A lone tryptophan sits among the strand residues that form this site on the target, a DUF2007 domain-containing protein from Streptomycetaceae. Its partner here is an 89-residue minibinder. All structures and binding changes are computed predictions, not measurements.

Target sequence: MDVLAIMEALAEQGITVLLKADAERMAEQRKPWTFVASGAPLRDDILVRTDAASVEQCLEACLPRLRELGISLPG

Starting binder: HNRVLFILAINVGRMIRDIRRRLRRRSSRFEELPTRTAENFLERAEFLIEVLEDFKHFGIELEGISVDEALRELRRYRRRIRRILRRRA

A model of the two together, with the target as the first chain:
């Protein structure tokens, strides 16, 4: 699963996307990765956020939710 | 303390502007927000505050947005939303 391709596809549709790794949470093994998607065409009050142990787990949790909201995604 | 090992953000300026606009529009009626909506606004505000603090710490600038002004405004809204959610708990 290509995270950059996914983030580019979301961004091209006008969605704000953020992927972050927190040093403290990583040292403590407390879901250091955060993925966020928000903005049009998503409804104004919707923010899709997942904290997970890996980038892959973030995407596995977030992508089905984005697809349910009608967002076109590769793969 | 190390705060960030990695950050990739696209359209983050838009998100900041959108969240600030929505919060300003709702500010007289925050008490009427559904709890789930208030929790979602709080999550957005807290995340953006973290990103902006990292940007300020590393000297990263955003075109058309004063990082300091955005932080002050978002922290103000965070306090209000936290108070509302605490009262409902």
């Amino acid at each position: 699963m290509d995270v950059l391709a996914i983030m580019e596809a979301l961004a091209e549709q006008g969605i704000t996307v953020l992927l972050k790794a927190d040093a403290e949470r990583m040292a403590e093994q407390r879901k250091p990765w955060t993925f966020v998607a928000s903005g049009a065409p998503l409804r104004d009050d919707i923010l899709v956020r997942t904290d997970a142990a890996s980038v892959e787990q973030c995407l596995e949790a977030c992508l089905p939710r984005l697809r349910e909201l009608g967002i076109s995604l590769p793969g | 303390h190390n705060r960030v090992l990695f950050i990739l953000a696209i359209n983050v300026g838009r998100m900041i502007r959108d969240i600030r606009r929505r919060l300003r529009r709702r500010s007289s009626r925050f008490e009427e927000l559904p709890t789930r909506t208030a929790e979602n606004f709080l999550e957005r505000a807290e995340f953006l505050i973290e990103v902006l603090e990292d940007f300020k710490h590393f000297g990263i600038e955003l075109e058309g947005i004063s990082v300091d002004e955005a932080l002050r405004e978002l922290r103000r809204y965070r306090r209000r939303i936290r108070r509302i959610l605490r009262r409902r708990a």

The binder's first strand pairs with the backbone of target V17, L19 and A21, placing binder F6 against that tryptophan, W33. Two binder helices cover the adjoining sheet and reach the target's acidic loop at D44 and D45. Each mutant is made from the current lead, initially this starting binder.

## Mutant 1: F6Y

Predicted binding strength for the F6Y mutant is lower than for the current lead. The phenylalanine rests against target L19 and W33, whereas the tyrosine mutant cannot be placed reliably. The added hydroxyl may suit this nonpolar patch poorly.

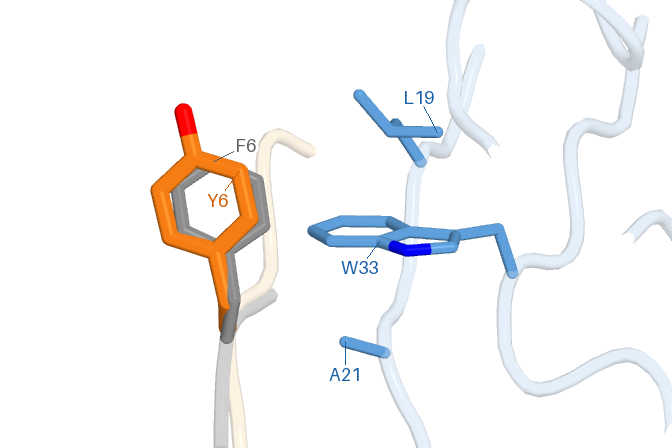
F6Y beside target L19, A21 and W33, with the old side chain gray, the new one orange and target residues blue. The close-ups each come from a single predicted structure, whose polar contacts are dashed; the description keeps to bonds found in a majority of the models.

## Mutant 2: V4A

Introducing V4A improves predicted binding, and the edit is kept. Valine only grazes target K20, A21 and A23, while alanine settles against K20. The smaller side chain plausibly lets the binder's loop sit closer.

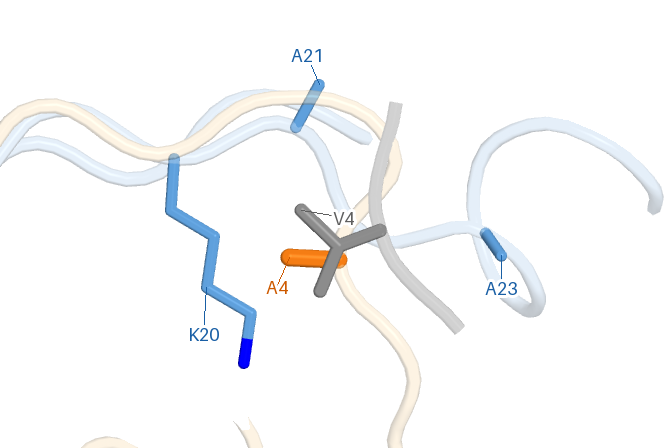
V4A beside target K20, A21 and A23.

## Mutant 3: R3I, R14Y, R22A

Together, R3I, R14Y and R22A greatly decrease the binder's modelled affinity. Position 3 keeps its backbone bond to target A23, but tyrosine loses the hydrogen bond to target G14, and alanine loses the salt bridge to target D44. Either loss could contribute.

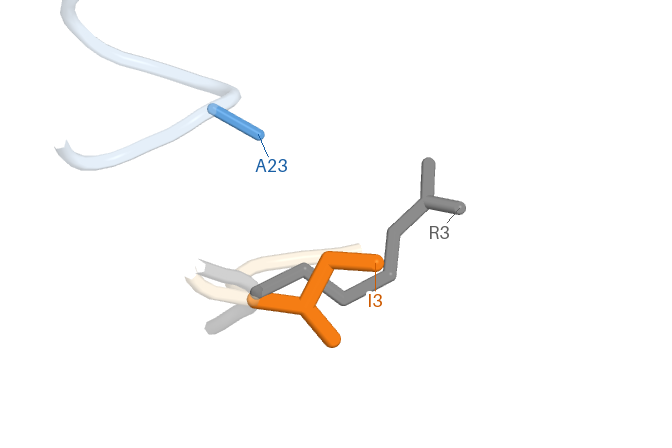
R3I beside target A23.

## Mutant 4: A9M, R14N, F47Y

Under A9M, R14N and F47Y, computed affinity falls sharply, and no dependable complex emerges. In the lead, A9 lies near target V17 and L18, R14 bonds to target G14, and F47 covers target L18, V36 and L47. Crowding, shorter reach and added polarity are all possible causes.

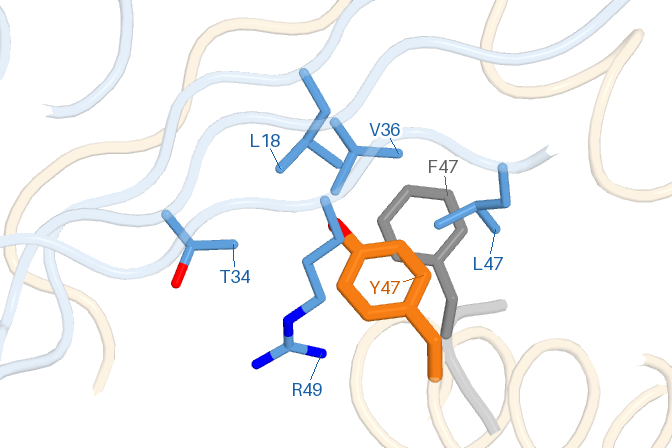
F47Y beside target L18, V36 and L47.

## Mutant 5: N2R, R44Q, H57F

With N2R, R44Q and H57F, predicted binding is weaker than for the current lead. The new arginine brings positive charge near target K20, glutamine trades contacts with target D44 and D45 for L47, and position 57 stays unengaged. Binder N11 also loses its hydrogen bonds, so the damage may extend beyond the edited sites.

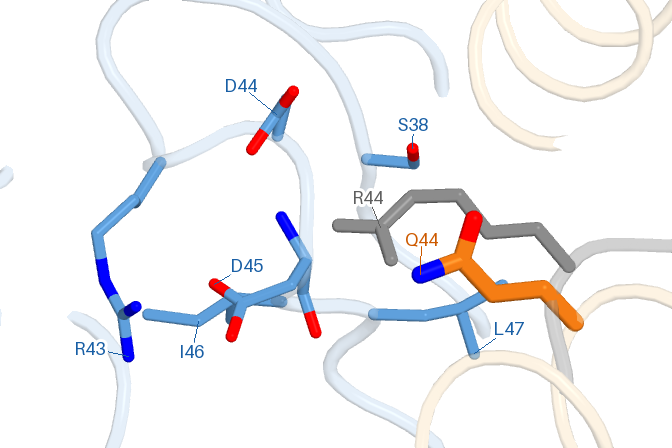
R44Q beside target D44, D45 and L47.

## Mutant 6: L5T, R44F

Introducing L5T and R44F brings a steep decline in modelled binding and leaves the binder's placement uncertain. Threonine offers less nonpolar surface than leucine for target A23 and M26, and phenylalanine cannot reproduce arginine's hydrogen bond to the target D44 backbone. Their effects cannot be separated.

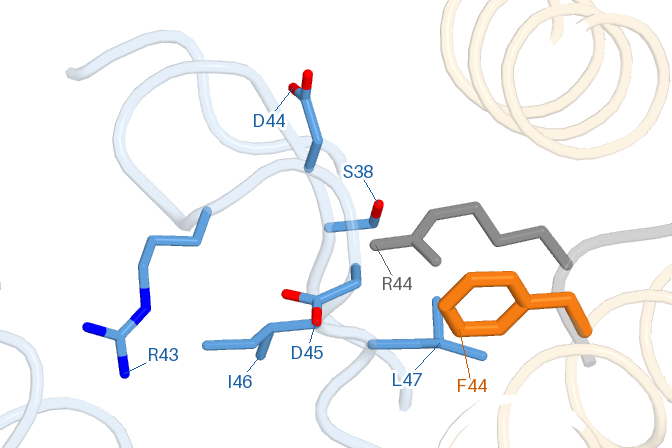
R44F beside target D44, D45 and L47.

## Mutant 7: R44N

On its own, R44N greatly decreases predicted affinity. Asparagine touches target L47 but gives up arginine's hold on target D44 and D45, while binder E50 loses its salt bridge to target R49. Removing positive charge beside the acidic loop appears costly in this background.

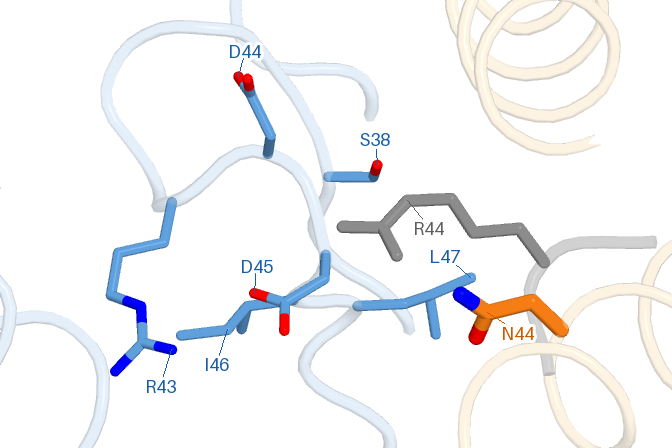
R44N beside target D44, D45 and L47.

## Mutant 8: F6M

Under F6M, expected affinity drops steeply. Methionine still meets target L19 and W33 and keeps the backbone bond to target A21, so the contacts do not explain the result. A rigid, flat ring may fit better than a flexible chain.

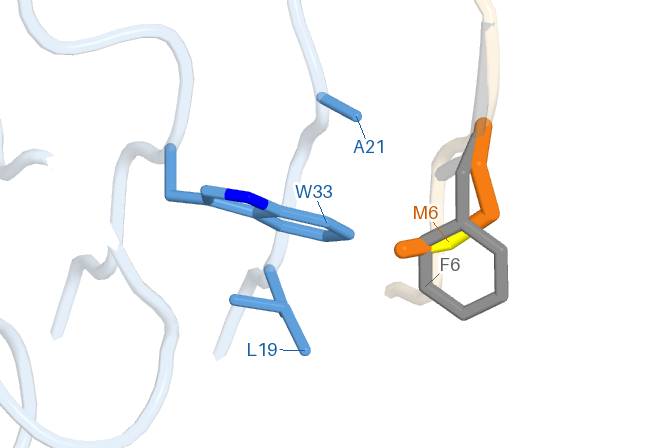
F6M beside target L19, A21 and W33.

## Mutant 9: R14L

Computed binding strength for R14L is far lower than for the current lead. Arginine donates a hydrogen bond to the backbone of target G14; leucine has no side-chain donor and merely brushes target T16. This isolated edit suggests that the polar contact matters.

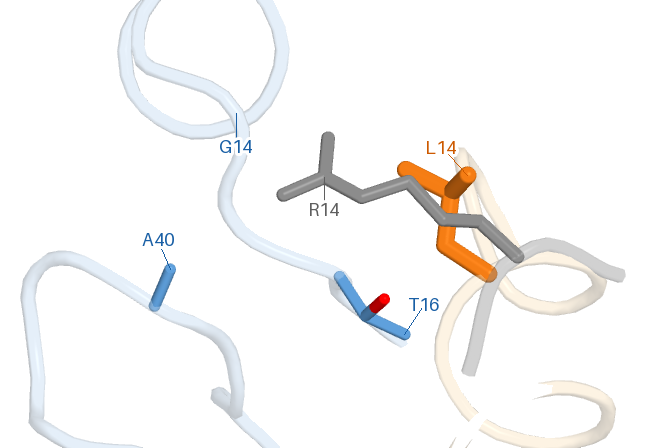
R14L beside target G14, T16 and A40.

## Mutant 10: V12L

Introducing V12L improves modelled binding, giving a new lead. Valine rests on target T16, whereas leucine only skims T16 and L18. The benefit may be indirect: binder I10 now reaches target M7, and binder R22 forms a salt bridge with target D45.

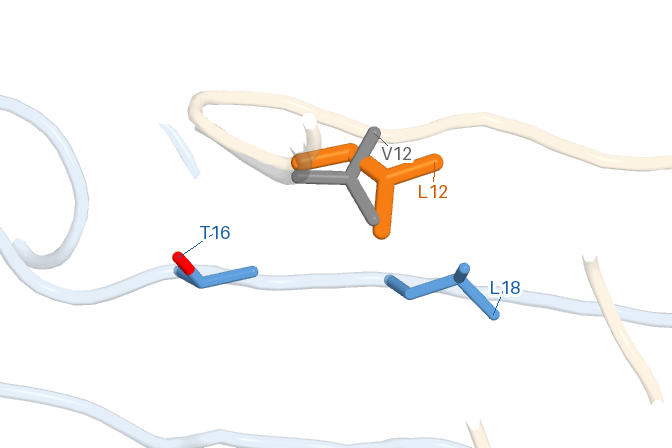
V12L beside target T16 and L18.

## Mutant 11: I10R, R36Q, F47Y

Combining I10R, R36Q and F47Y greatly decreases predicted affinity, with no trustworthy bound arrangement. Glutamine removes a positive charge near target R43, but arginine replaces an isoleucine nestled against nonpolar target M7, A11 and V17. That mismatch, or the hydroxyl at binder position 47, could outweigh any relief.

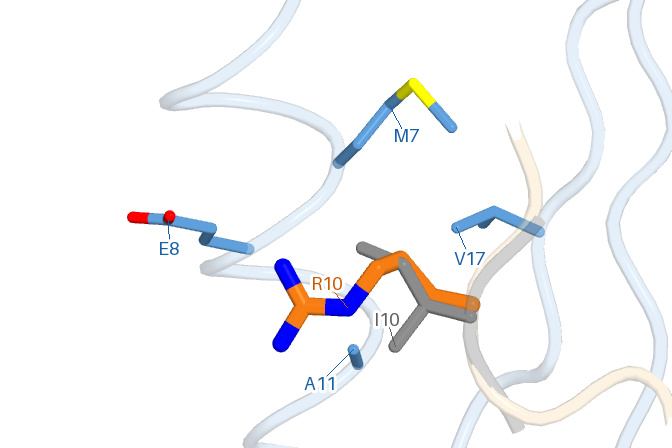
I10R beside target M7, A11 and V17.

## Mutant 12: L5M, R14H, M15W

Under L5M, R14H and M15W, computed affinity moves downward. Methionine preserves contact with target A23 and M26, and tryptophan extends to target V36 and L47 while hydrogen bonding to S38. Histidine, however, loses the bond to target G14, a plausible cost given R14L.

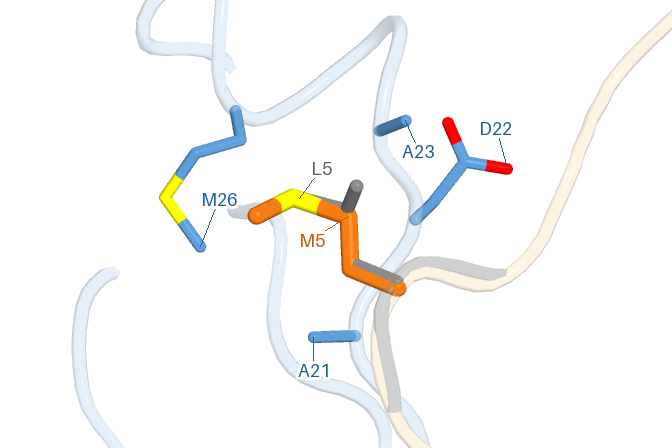
L5M beside target A21, A23 and M26.

## Mutant 13: R3H, T37R

With R3H and T37R, predicted binding is stronger than for the current lead, and both edits are retained. Histidine adds packing against target A23 while keeping the backbone bond. Position 37, previously unengaged, now forms salt bridges with target D44 and D45. This charge pairing probably helps, although neither edit is tested alone.

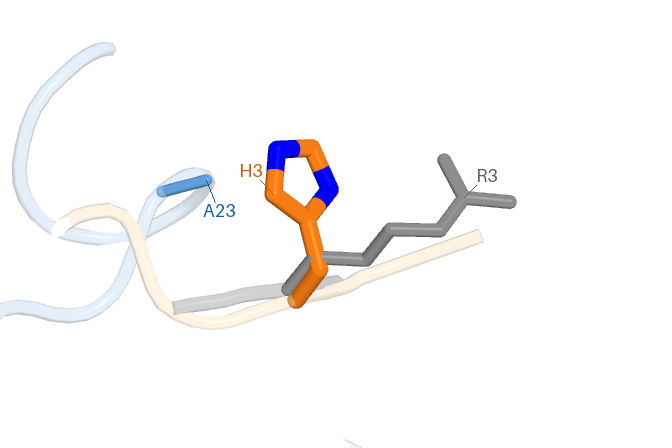
R3H beside target A23.

## Mutant 14: M15R

Introducing M15R causes a large decline in expected binding. Methionine lies against target T16 and S38; arginine keeps the former contact and hydrogen bonds to target S38 and the D44 backbone. Binder R22 shifts its salt bridge from target D45 to D44. With binder R44 also present, arginines may be competing for the same loop.

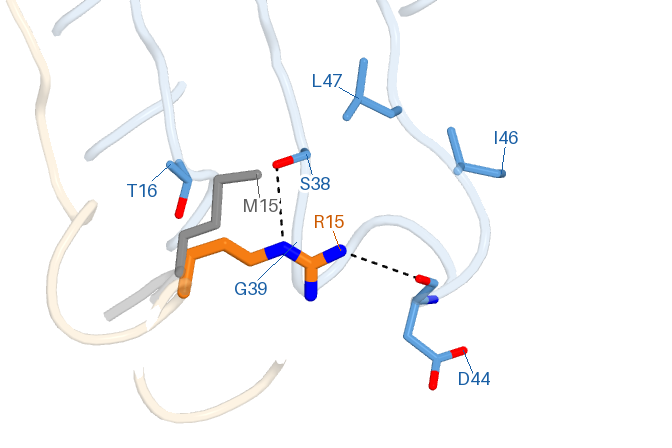
M15R beside target T16, S38, G39 and D44.

## Mutant 15: M15R, R44N, K56R

Together, M15R, R44N and K56R increase modelled affinity, and all are carried forward. Binder R15 takes over the hydrogen bond to target S38 and the salt bridge to target D45 that binder R44 supplied, while the new asparagine bonds to the D45 backbone. Two edits unfavorable separately thus appear complementary. Binder R56 has no persistent target contact, though a contribution cannot be excluded.

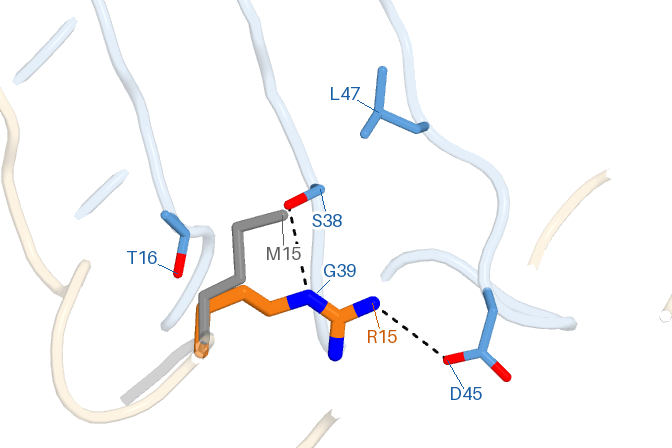
M15R beside target T16, S38, G39 and D45.

## Mutant 16: N11S, R15M

Under N11S and R15M, predicted affinity falls sharply, and the binding geometry becomes unreliable. Serine may be too short for asparagine's bonds to the backbone of target A11 and I15. Restoring methionine also leaves neither binder position 15 nor 44 with a charge for target D45.

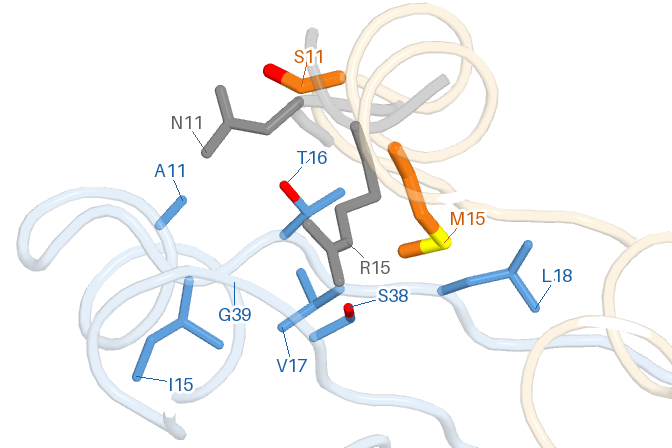
R15M and N11S beside target A11, I15, T16 and S38.

## Mutant 17: L8I, N11G

Computed binding strength with L8I and N11G is lower than for the current lead. Isoleucine preserves leucine's contacts with target M7 and L19. Glycine retains the backbone bond to target T16 but loses those to target A11 and I15, making it the likelier cause.

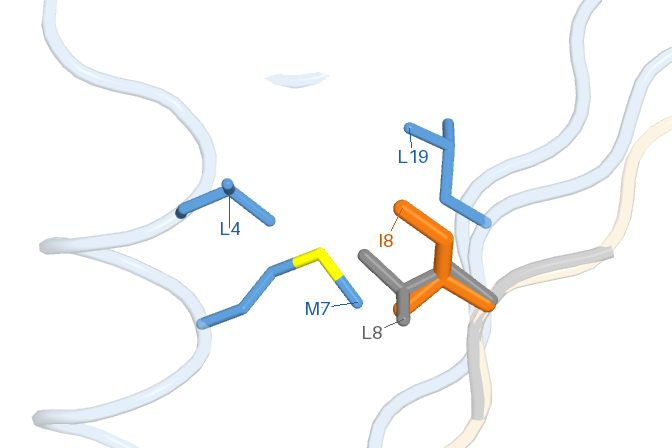
L8I beside target L4, M7 and L19.

## Mutant 18: H3D, E43F

Introducing H3D and E43F produces a large decline in predicted binding. Phenylalanine keeps glutamate's contact with target L47, but aspartate loses the backbone bond to target A23, and binder N2 releases target D22 and E24. Repulsion from these acidic residues may displace the binder's terminus.

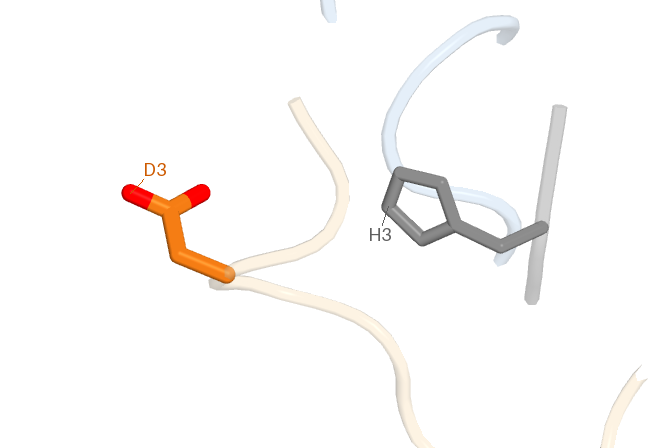
H3D with the old binder laid onto the new pose and no target residue close enough to draw.

## What the target favors

The best design overall is mutant 15, carrying R3H, V4A, V12L, M15R, T37R, R44N and K56R. It is predicted to bind far better than the starting binder, with a confidently modelled interface.

Final binder: HNHALFILAINLGRRIRDIRRRLRRRSSRFEELPTRRAENFLENAEFLIEVLEDFRHFGIELEGISVDEALRELRRYRRRIRRILRRRA

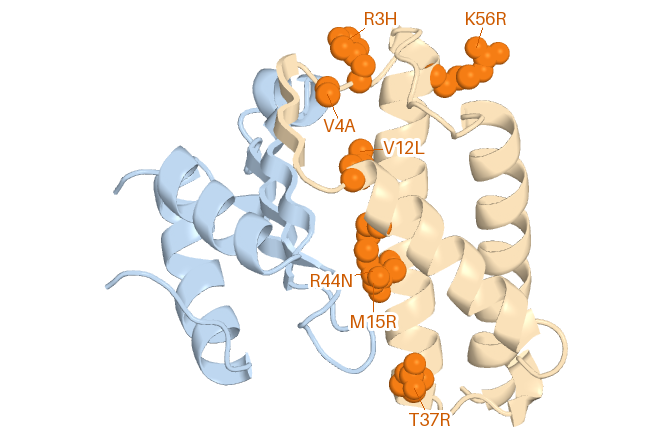
The final complex, with the target pale blue, the binder pale orange and side chains that differ from the start as orange spheres.

The predictions favor a binder strand that pairs with the target's sheet and presents nonpolar side chains at L5, F6, L8 and I10, preceded by a small residue at position 4. Against target W33, phenylalanine is preferred to tyrosine or methionine. Binder F47 and V51 extend the nonpolar cover over target L18, flanked by binder E50 and D54, which pair with target R49 and K20. Binder N11 and R14 supply side-chain hydrogen bonds to the target backbone, and every mutant replacing either fares worse.

At the target's acidic loop, the predictions favor well-placed positive charge: binder arginines at 15, 22 and 37, with a short, neutral asparagine at 44. They disfavor arginine at both 15 and 44, or at neither. Combined edits also argue, less certainly, against added polarity at binder positions 5, 10 and 47, and against negative charge near target D22 and E24.